Side-chain variants of a minibinder against ScpB

The starting design is a 66-residue minibinder with two helices. It lays the first along the SMC-Scp complex subunit ScpB, while the second adds a smaller patch of contact. All structures and effects on binding described here are computed, not measured.

Target sequence: MSTDEDGRAAGVAGLGLRPALEAVLMVVDEPATEEHLARILQRPRGAVADALRELADEYTLQRRGFDLRLVAGGWRFYTRPAYADAVEAYVLDGRHARLTQAALETLAVVAYRQPVSRSRVSAVRGVNCDGVMRTLLQRGLVEEAGAEPETGAILYRTTNYFLERMGLRGLDELPELAPFLPEADAIEAETPEGVPSFDPDAPDTPETHADDKTEF

Starting design: MDFIKKYKEKKNAMISAIAHFFYKILYYYEIFIASGEDPEARKKFLEGVKEALKELKEKVKEIEKL

Backbone model:
Amino acid sequence: MSTDEDGRAAGVAGLGLRPALEAVLMVVDEPATEEHLARILQRPRGAVADALRELADEYTLQRRGFDLRLVAGGWRFYTRPAYADAVEAYVLDGRHARLTQAALETLAVVAYRQPVSRSRVSAVRGVNCDGVMRTLLQRGLVEEAGAEPETGAILYRTTNYFLERMGLRGLDELPELAPFLPEADAIEAETPEGVPSFDPDAPDTPETHADDKTEF
Amino acid sequence: MDFIKKYKEKKNAMISAIAHFFYKILYYYEIFIASGEDPEARKKFLEGVKEALKELKEKVKEIEKL
């Protein structure tokens, strides 16, 4: 059964099936098929399927904080809705945040100004957004949307994945902010060149170092 | 005379309000997905979206008064 003298009995095939399934499911990053789990654990698929169903029933009867479910052909742990408030508290703790404030602000500008170039995003935000834009691209929230005809600058837009994450069927479901935002022309006129690259650290809302705003 | 500074302050406040709205919705979505798209979790997600939209509208009104 489980002995090292035979080596093969002490391998994965010698493990208790139910605890082994629990361990593997704890670390999967995608739902796992019965075929895949059976191959990995070197056990018959039917035994794996039966064990998974038994585990799922057991977790439900025991009122655990999670369920084991078969979704789209794969098994995975999910949190139970009854404990969504606890999950929310953890997720909103800040130390687990997936996007920084700078990334969220940049995403906001893209969402409301798309299609938009990186330089214009930086101009609207008043800071260099190159690193944050790269993050949004890597996370699949923003994508390239062609090039501006006159300058050749790459334009960006939000993705379908962004819409799925927002629970939206389209951008038109976002709140309209037109009365509070200038026309795109007005904003473009304010970004001629040389948007300074600032660290947005500086804390001090200046206590009215607002000098005389003499201009031309 | 101060209309440009006031415009920039309103713009920045608006961007921040939208960012906060995205923050809340993105995390509500993660909670909903973690549940396996349970119908009860979907209701909570949609309620969260409605509340976040209400909060955003109220924040926009406050920003307008600046």

On the first helix, binder Ile15, Ile18, Ala19 and Phe22 face the target helix that carries Leu104, Glu105, Ala108 and Tyr112. Farther along, binder Leu26 meets target Arg165 and Met166, and binder Tyr27 meets target Val91 and Leu92. The second helix rests against target loop residues, including Gly167 and Pro175. Each round mutates the parent, the best binder so far, and is judged against it.

Round 1 introduces I15N+I18Y, and the predicted binding outlook is strongly negative. In the parent, Ile15 lies against target Glu105 and Val109, and Ile18 against target Ala108, Tyr112 and Leu177. The variant has no reliable bound position. A polar amide and a bulky ring may both be poor matches for this largely nonpolar surface, but their effects cannot be separated.

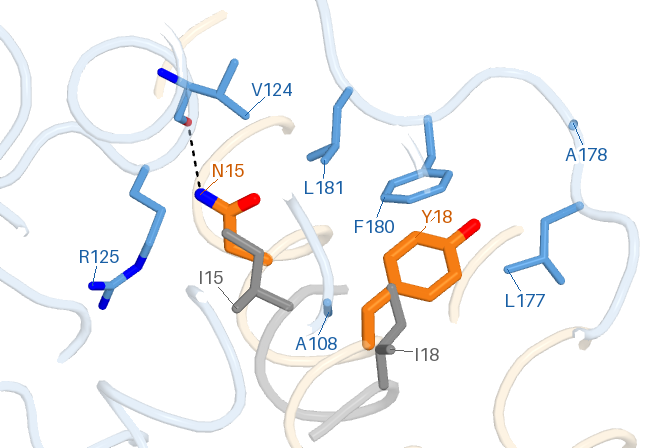
I15N+I18Y near target Ala108, Val124, Leu177 and Phe180, with old side chains gray, new ones orange and target residues blue. Each close-up shows one of several predicted models, with close polar atoms joined by dashes; the discussion ignores those that don't recur across predictions.

In round 2, scoring of Y29Q+E30D against the target places it level with the parent, which is kept. Late in the first helix, binder Gln29 retains the tyrosine's contact with target Arg165 but not Glu164. Binder Asp30 preserves the salt bridges to target Arg98 and Arg165, suggesting that a shorter acid serves equally well.

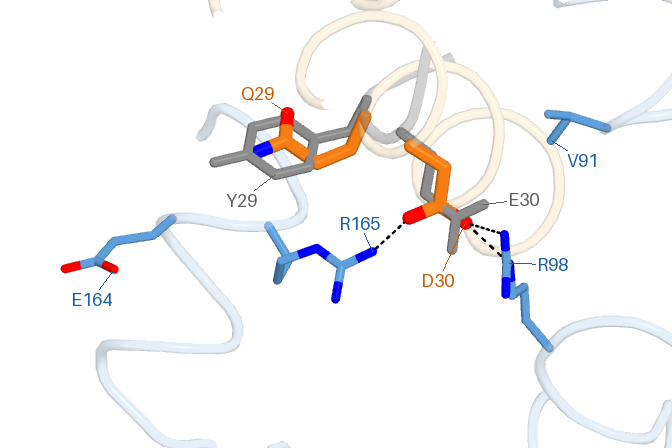
Y29Q+E30D with target Val91, Arg98, Glu164 and Arg165.

Round 3, Y27F+G36P: a worse binder in prediction. Binder Phe27 still meets target Val91 and Leu92 and adds Arg98, while loop residue 36 loses its faint contact with target Arg69 and Tyr78. Binder Glu30 also loses its salt bridge to target Arg165, and binder Ala34 its backbone hydrogen bond to target Thr79. Proline may constrain the loop unfavorably, though the missing hydroxyl could also matter.

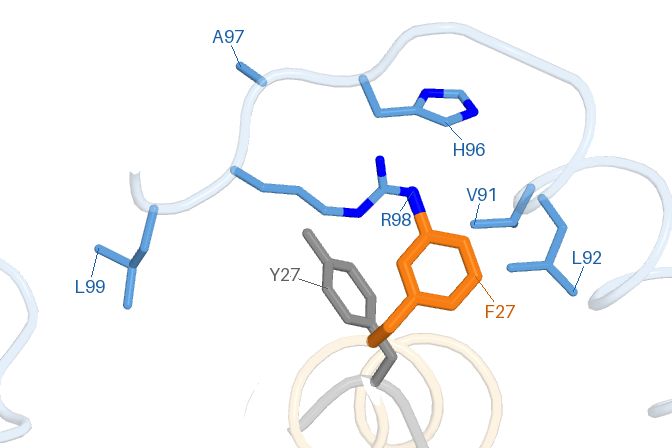
Y27F with target Val91, Leu92 and Arg98.

For S16E+I18V in round 4, the computed outlook is positive, and the variant becomes the parent. Binder Val18 keeps target Ala108 and Tyr112 but gives up Leu177. Binder Glu16, replacing a barely engaged serine, brings a like charge near target Glu105, which would not normally help. Binder Tyr7 and Lys11 now reach target Pro179, although some other contacts lapse. The smaller valine may let the helix settle differently, but neither mutation is tested alone.

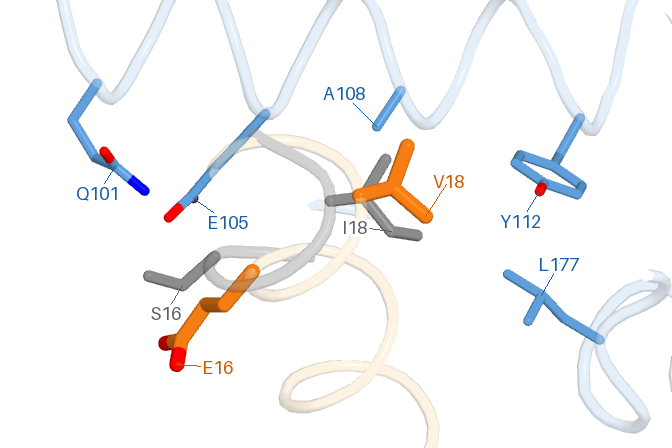
S16E+I18V with target Gln101, Glu105, Ala108, Tyr112 and Leu177.

Scoring of I4L+D38T in round 5 places it above the parent, so both mutations are carried forward. Binder residue 4 only grazes the target before and after. In the binder loop, Thr38 rests on target Tyr78, whereas Asp38 lay on target Pro81. Binder Leu26 regains contact with target Arg165, but backbone hydrogen bonds to target Thr79 and Arg69 disappear. An uncharged side chain may suit the tyrosine ring, although these mixed changes do not settle the cause.

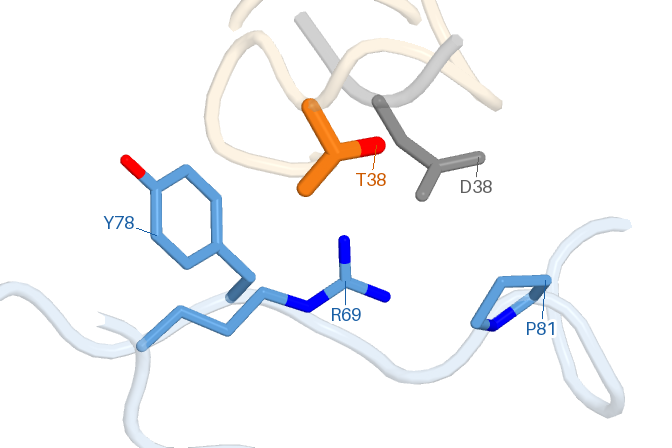
D38T with target Arg69, Tyr78 and Pro81.

Round 6, F22V+L56W: a far weaker predicted binder, with no dependable placement on the target. The parent's Phe22 sits among target Leu107, Ala108, Phe162 and Met166, and its Leu56, on the second helix, touches target Pro175. Valine probably underfills that hydrophobic pocket, while tryptophan may crowd the target loop.

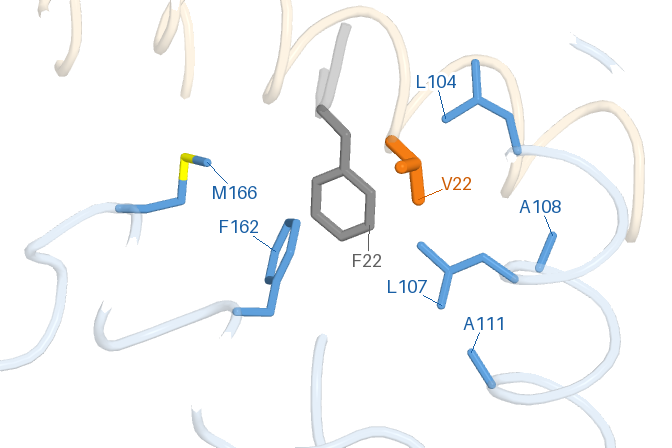
F22V with target Leu107, Ala108, Phe162 and Met166.

Round 7 brings L26F+V49I, and the modelled outlook is strongly negative. Binder Phe26 extends beyond the leucine's partners, target Arg165 and Met166, to Leu99, Leu104, Leu107 and Leu141. On the second helix, binder Ile49 firms up a marginal contact with target Gly167. The added contacts do not explain the decline, though the larger side chains may fit only with strain.

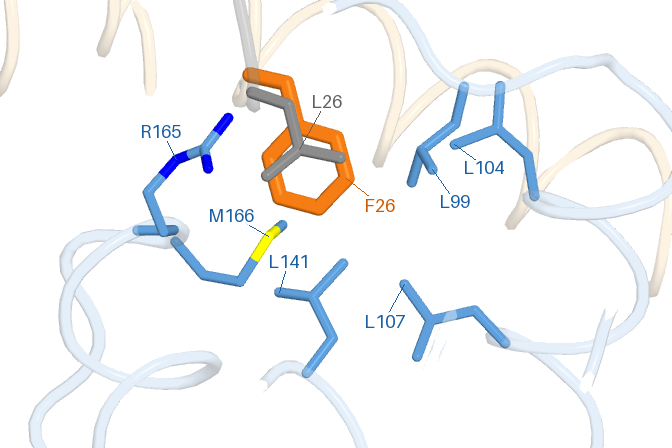
L26F with target Leu99, Leu104, Leu107, Leu141, Arg165 and Met166.

In round 8, scoring puts L4A+A19R far below the parent, and no trustworthy complex emerges. Binder Leu4 is peripheral in the parent, whereas Ala19 lies directly against target Leu104 and Glu105. Arginine might seem a natural partner for that glutamate, but the helices probably approach too closely to admit it.

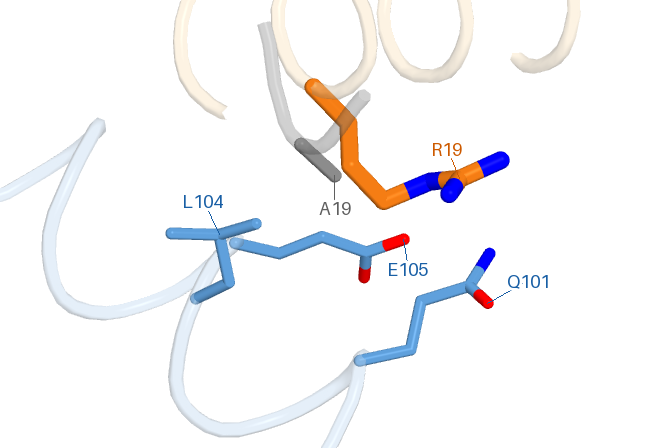
A19R with target Gln101, Leu104 and Glu105.

Round 9, E16W+L26V: a much worse binder by prediction. Binder Trp16 replaces the like-charge pairing with a hydrogen bond to target Glu105, yet binder Val26 scarcely reaches target Arg165 and Met166. Binder Phe3 and Tyr7 also lose contacts. Together with round 7, this suggests that position 26 needs the size and shape of leucine, though each variant carries a second mutation.

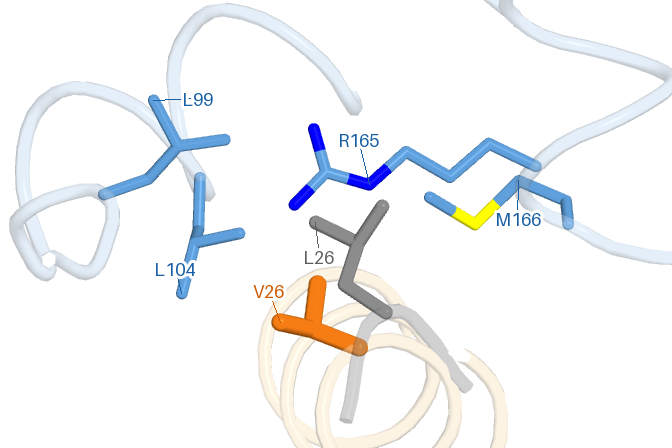
L26V with target Leu99, Leu104, Arg165 and Met166.

The expected outlook for F21I+I33R in round 10 is neutral, and the parent stays. Binder residue 21 loses its hold on target Leu174, and binder Arg33 puts a positive charge beside target Arg76, which isoleucine only brushed. New contacts, such as binder Phe22 with target Ala111, may compensate. Binder Phe3 and Tyr7 shed the same contacts as in round 9, so those losses alone are unlikely to explain that earlier drop.

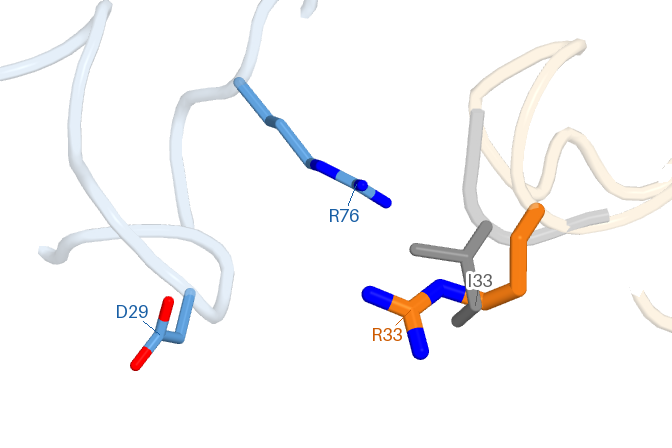
I33R with target Asp29 and Arg76.

Scoring of I31L+F45T in round 11 places it far below the parent. Binder Ile31 spans target Glu88, Val91 and Leu92, but leucine keeps only Glu88. On the second helix, binder Thr45 touches target Met166, where phenylalanine covered Gly167. The whole binder shifts, suggesting that one or both original side chains help seat this end.

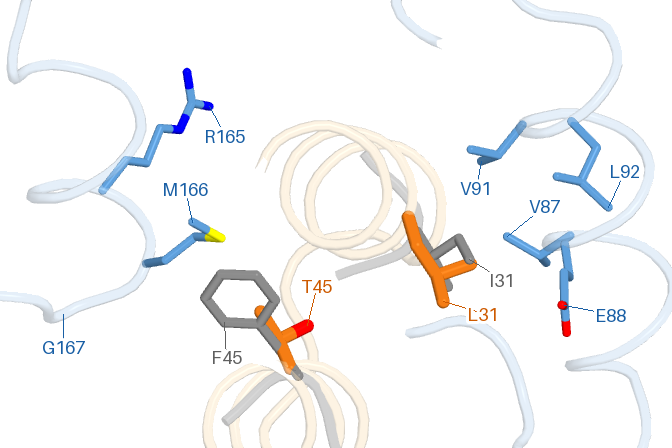
I31L+F45T with target Glu88, Val91, Leu92, Met166 and Gly167.

Round 12, A19Y+Y23F: a far poorer predicted binder, whose position on the target is unresolved. The parent's Tyr23 lies on target Leu104 and hydrogen bonds to target Arg98, and phenylalanine has no hydroxyl to offer. As in round 8, a large replacement for binder Ala19 probably collides with target Leu104 and Glu105.

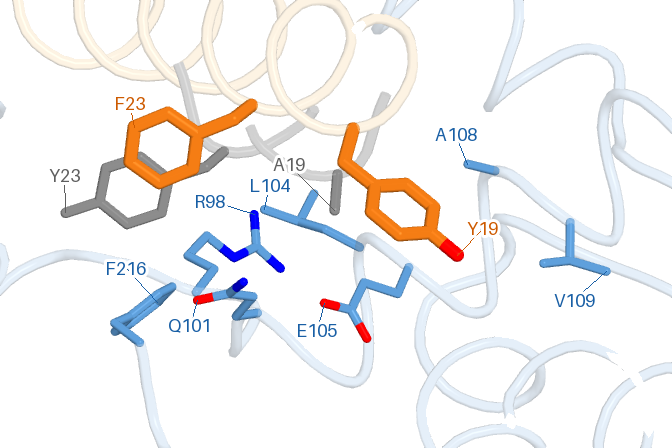
A19Y+Y23F with target Arg98, Gln101, Leu104 and Glu105.

Round 13 tests K8H+Y27V, with a neutral predicted outlook that leaves the parent in place. Binder His8 just skims target Thr191, where lysine had no lasting contact. Binder Val27 still touches target Leu92 and Arg98 but lacks the tyrosine's hydrogen bond to Arg98. The ring and hydroxyl thus appear dispensable, which points toward the proline as the difficulty in round 3.

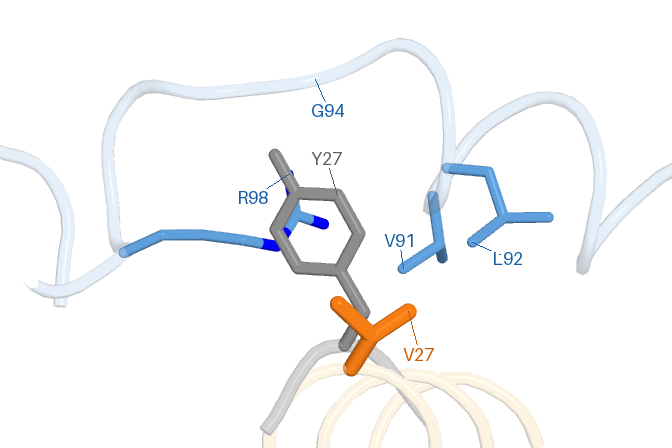
Y27V with target Val91, Leu92, Gly94 and Arg98.

In round 14, scoring ranks F3M+A19V below the parent. Binder Met3 loses the phenylalanine's contact with target Ile187. Binder Val19 keeps target Leu104 and Glu105, but nearby binder Ile15 parts from target Val109. Even modest bulk at position 19 may push the helices apart, though the change at position 3 could contribute.

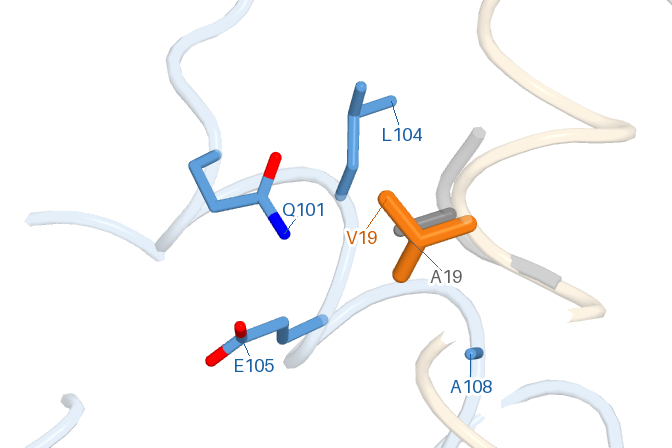
A19V with target Gln101, Leu104, Glu105 and Ala108.

Round 15, Y23I+A34G: a much weaker binder as modelled. Binder Ile23 stays against target Leu104 but loses the hydrogen bond to target Arg98. Binder Ala34 lightly touches target Thr79, Val87 and Val91, and glycine retains only a trace of contact with Val87. The lost bond may matter, and glycine may also loosen the end of the helix.

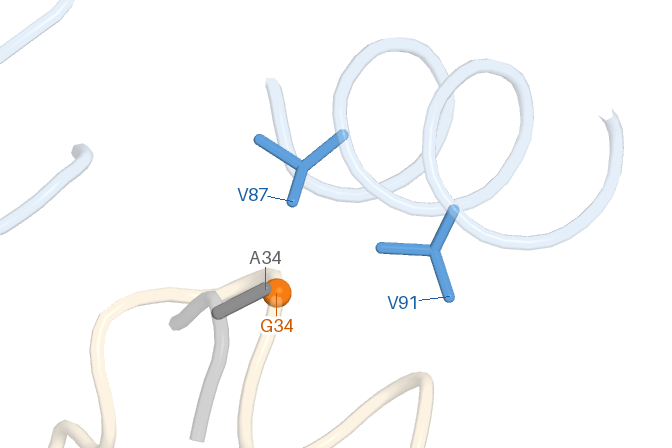
A34G with target Val87 and Val91.

The best design overall is the round 5 variant, which carries I4L+S16E+I18V+D38T. It is predicted to bind far better than the starting design, and its interface is modelled with confidence.

Final design: MDFLKKYKEKKNAMIEAVAHFFYKILYYYEIFIASGETPEARKKFLEGVKEALKELKEKVKEIEKL

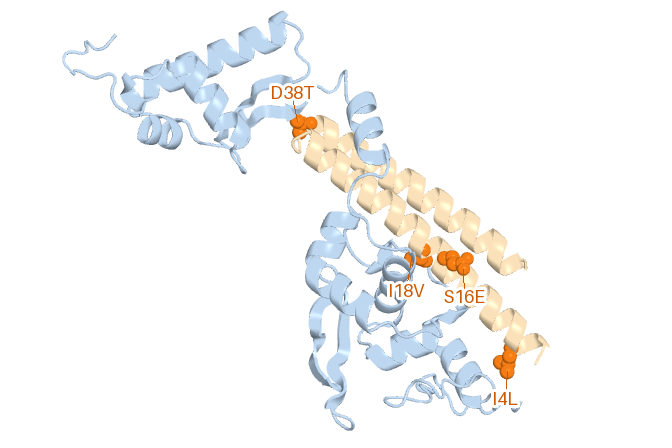
The final complex, with the target pale blue, the binder pale orange and the side chains that differ from the start as orange spheres.

Against ScpB, the predictions favor a closely fitted, mostly hydrophobic helical face, although paired mutations make each assignment an inference. At its center, binder Phe22 fills the pocket by target Phe162 and Met166, flanked by nonpolar Ile15, compact Val18 and very small Ala19. Position 23 appears to prefer tyrosine, which can hydrogen bond to target Arg98, and position 26 prefers leucine to a larger or smaller side chain. Binder Ile31 and Phe45 seat one end, with uncharged Thr38 beside target Tyr78. At the other end, binder Tyr7 and Lys11 form a hydrogen bond and a salt bridge with target Glu188.

Binder positions 8, 21, 27, 29, 30 and 33 each tolerate a substitution. The predictions disfavor added bulk at 18 or 19, a small residue at 22, polar replacements at 15 or 45, and new glycine or proline where the first helix runs into the loop. On this surface, they favor side chains that match the available space over those that merely touch more of the target.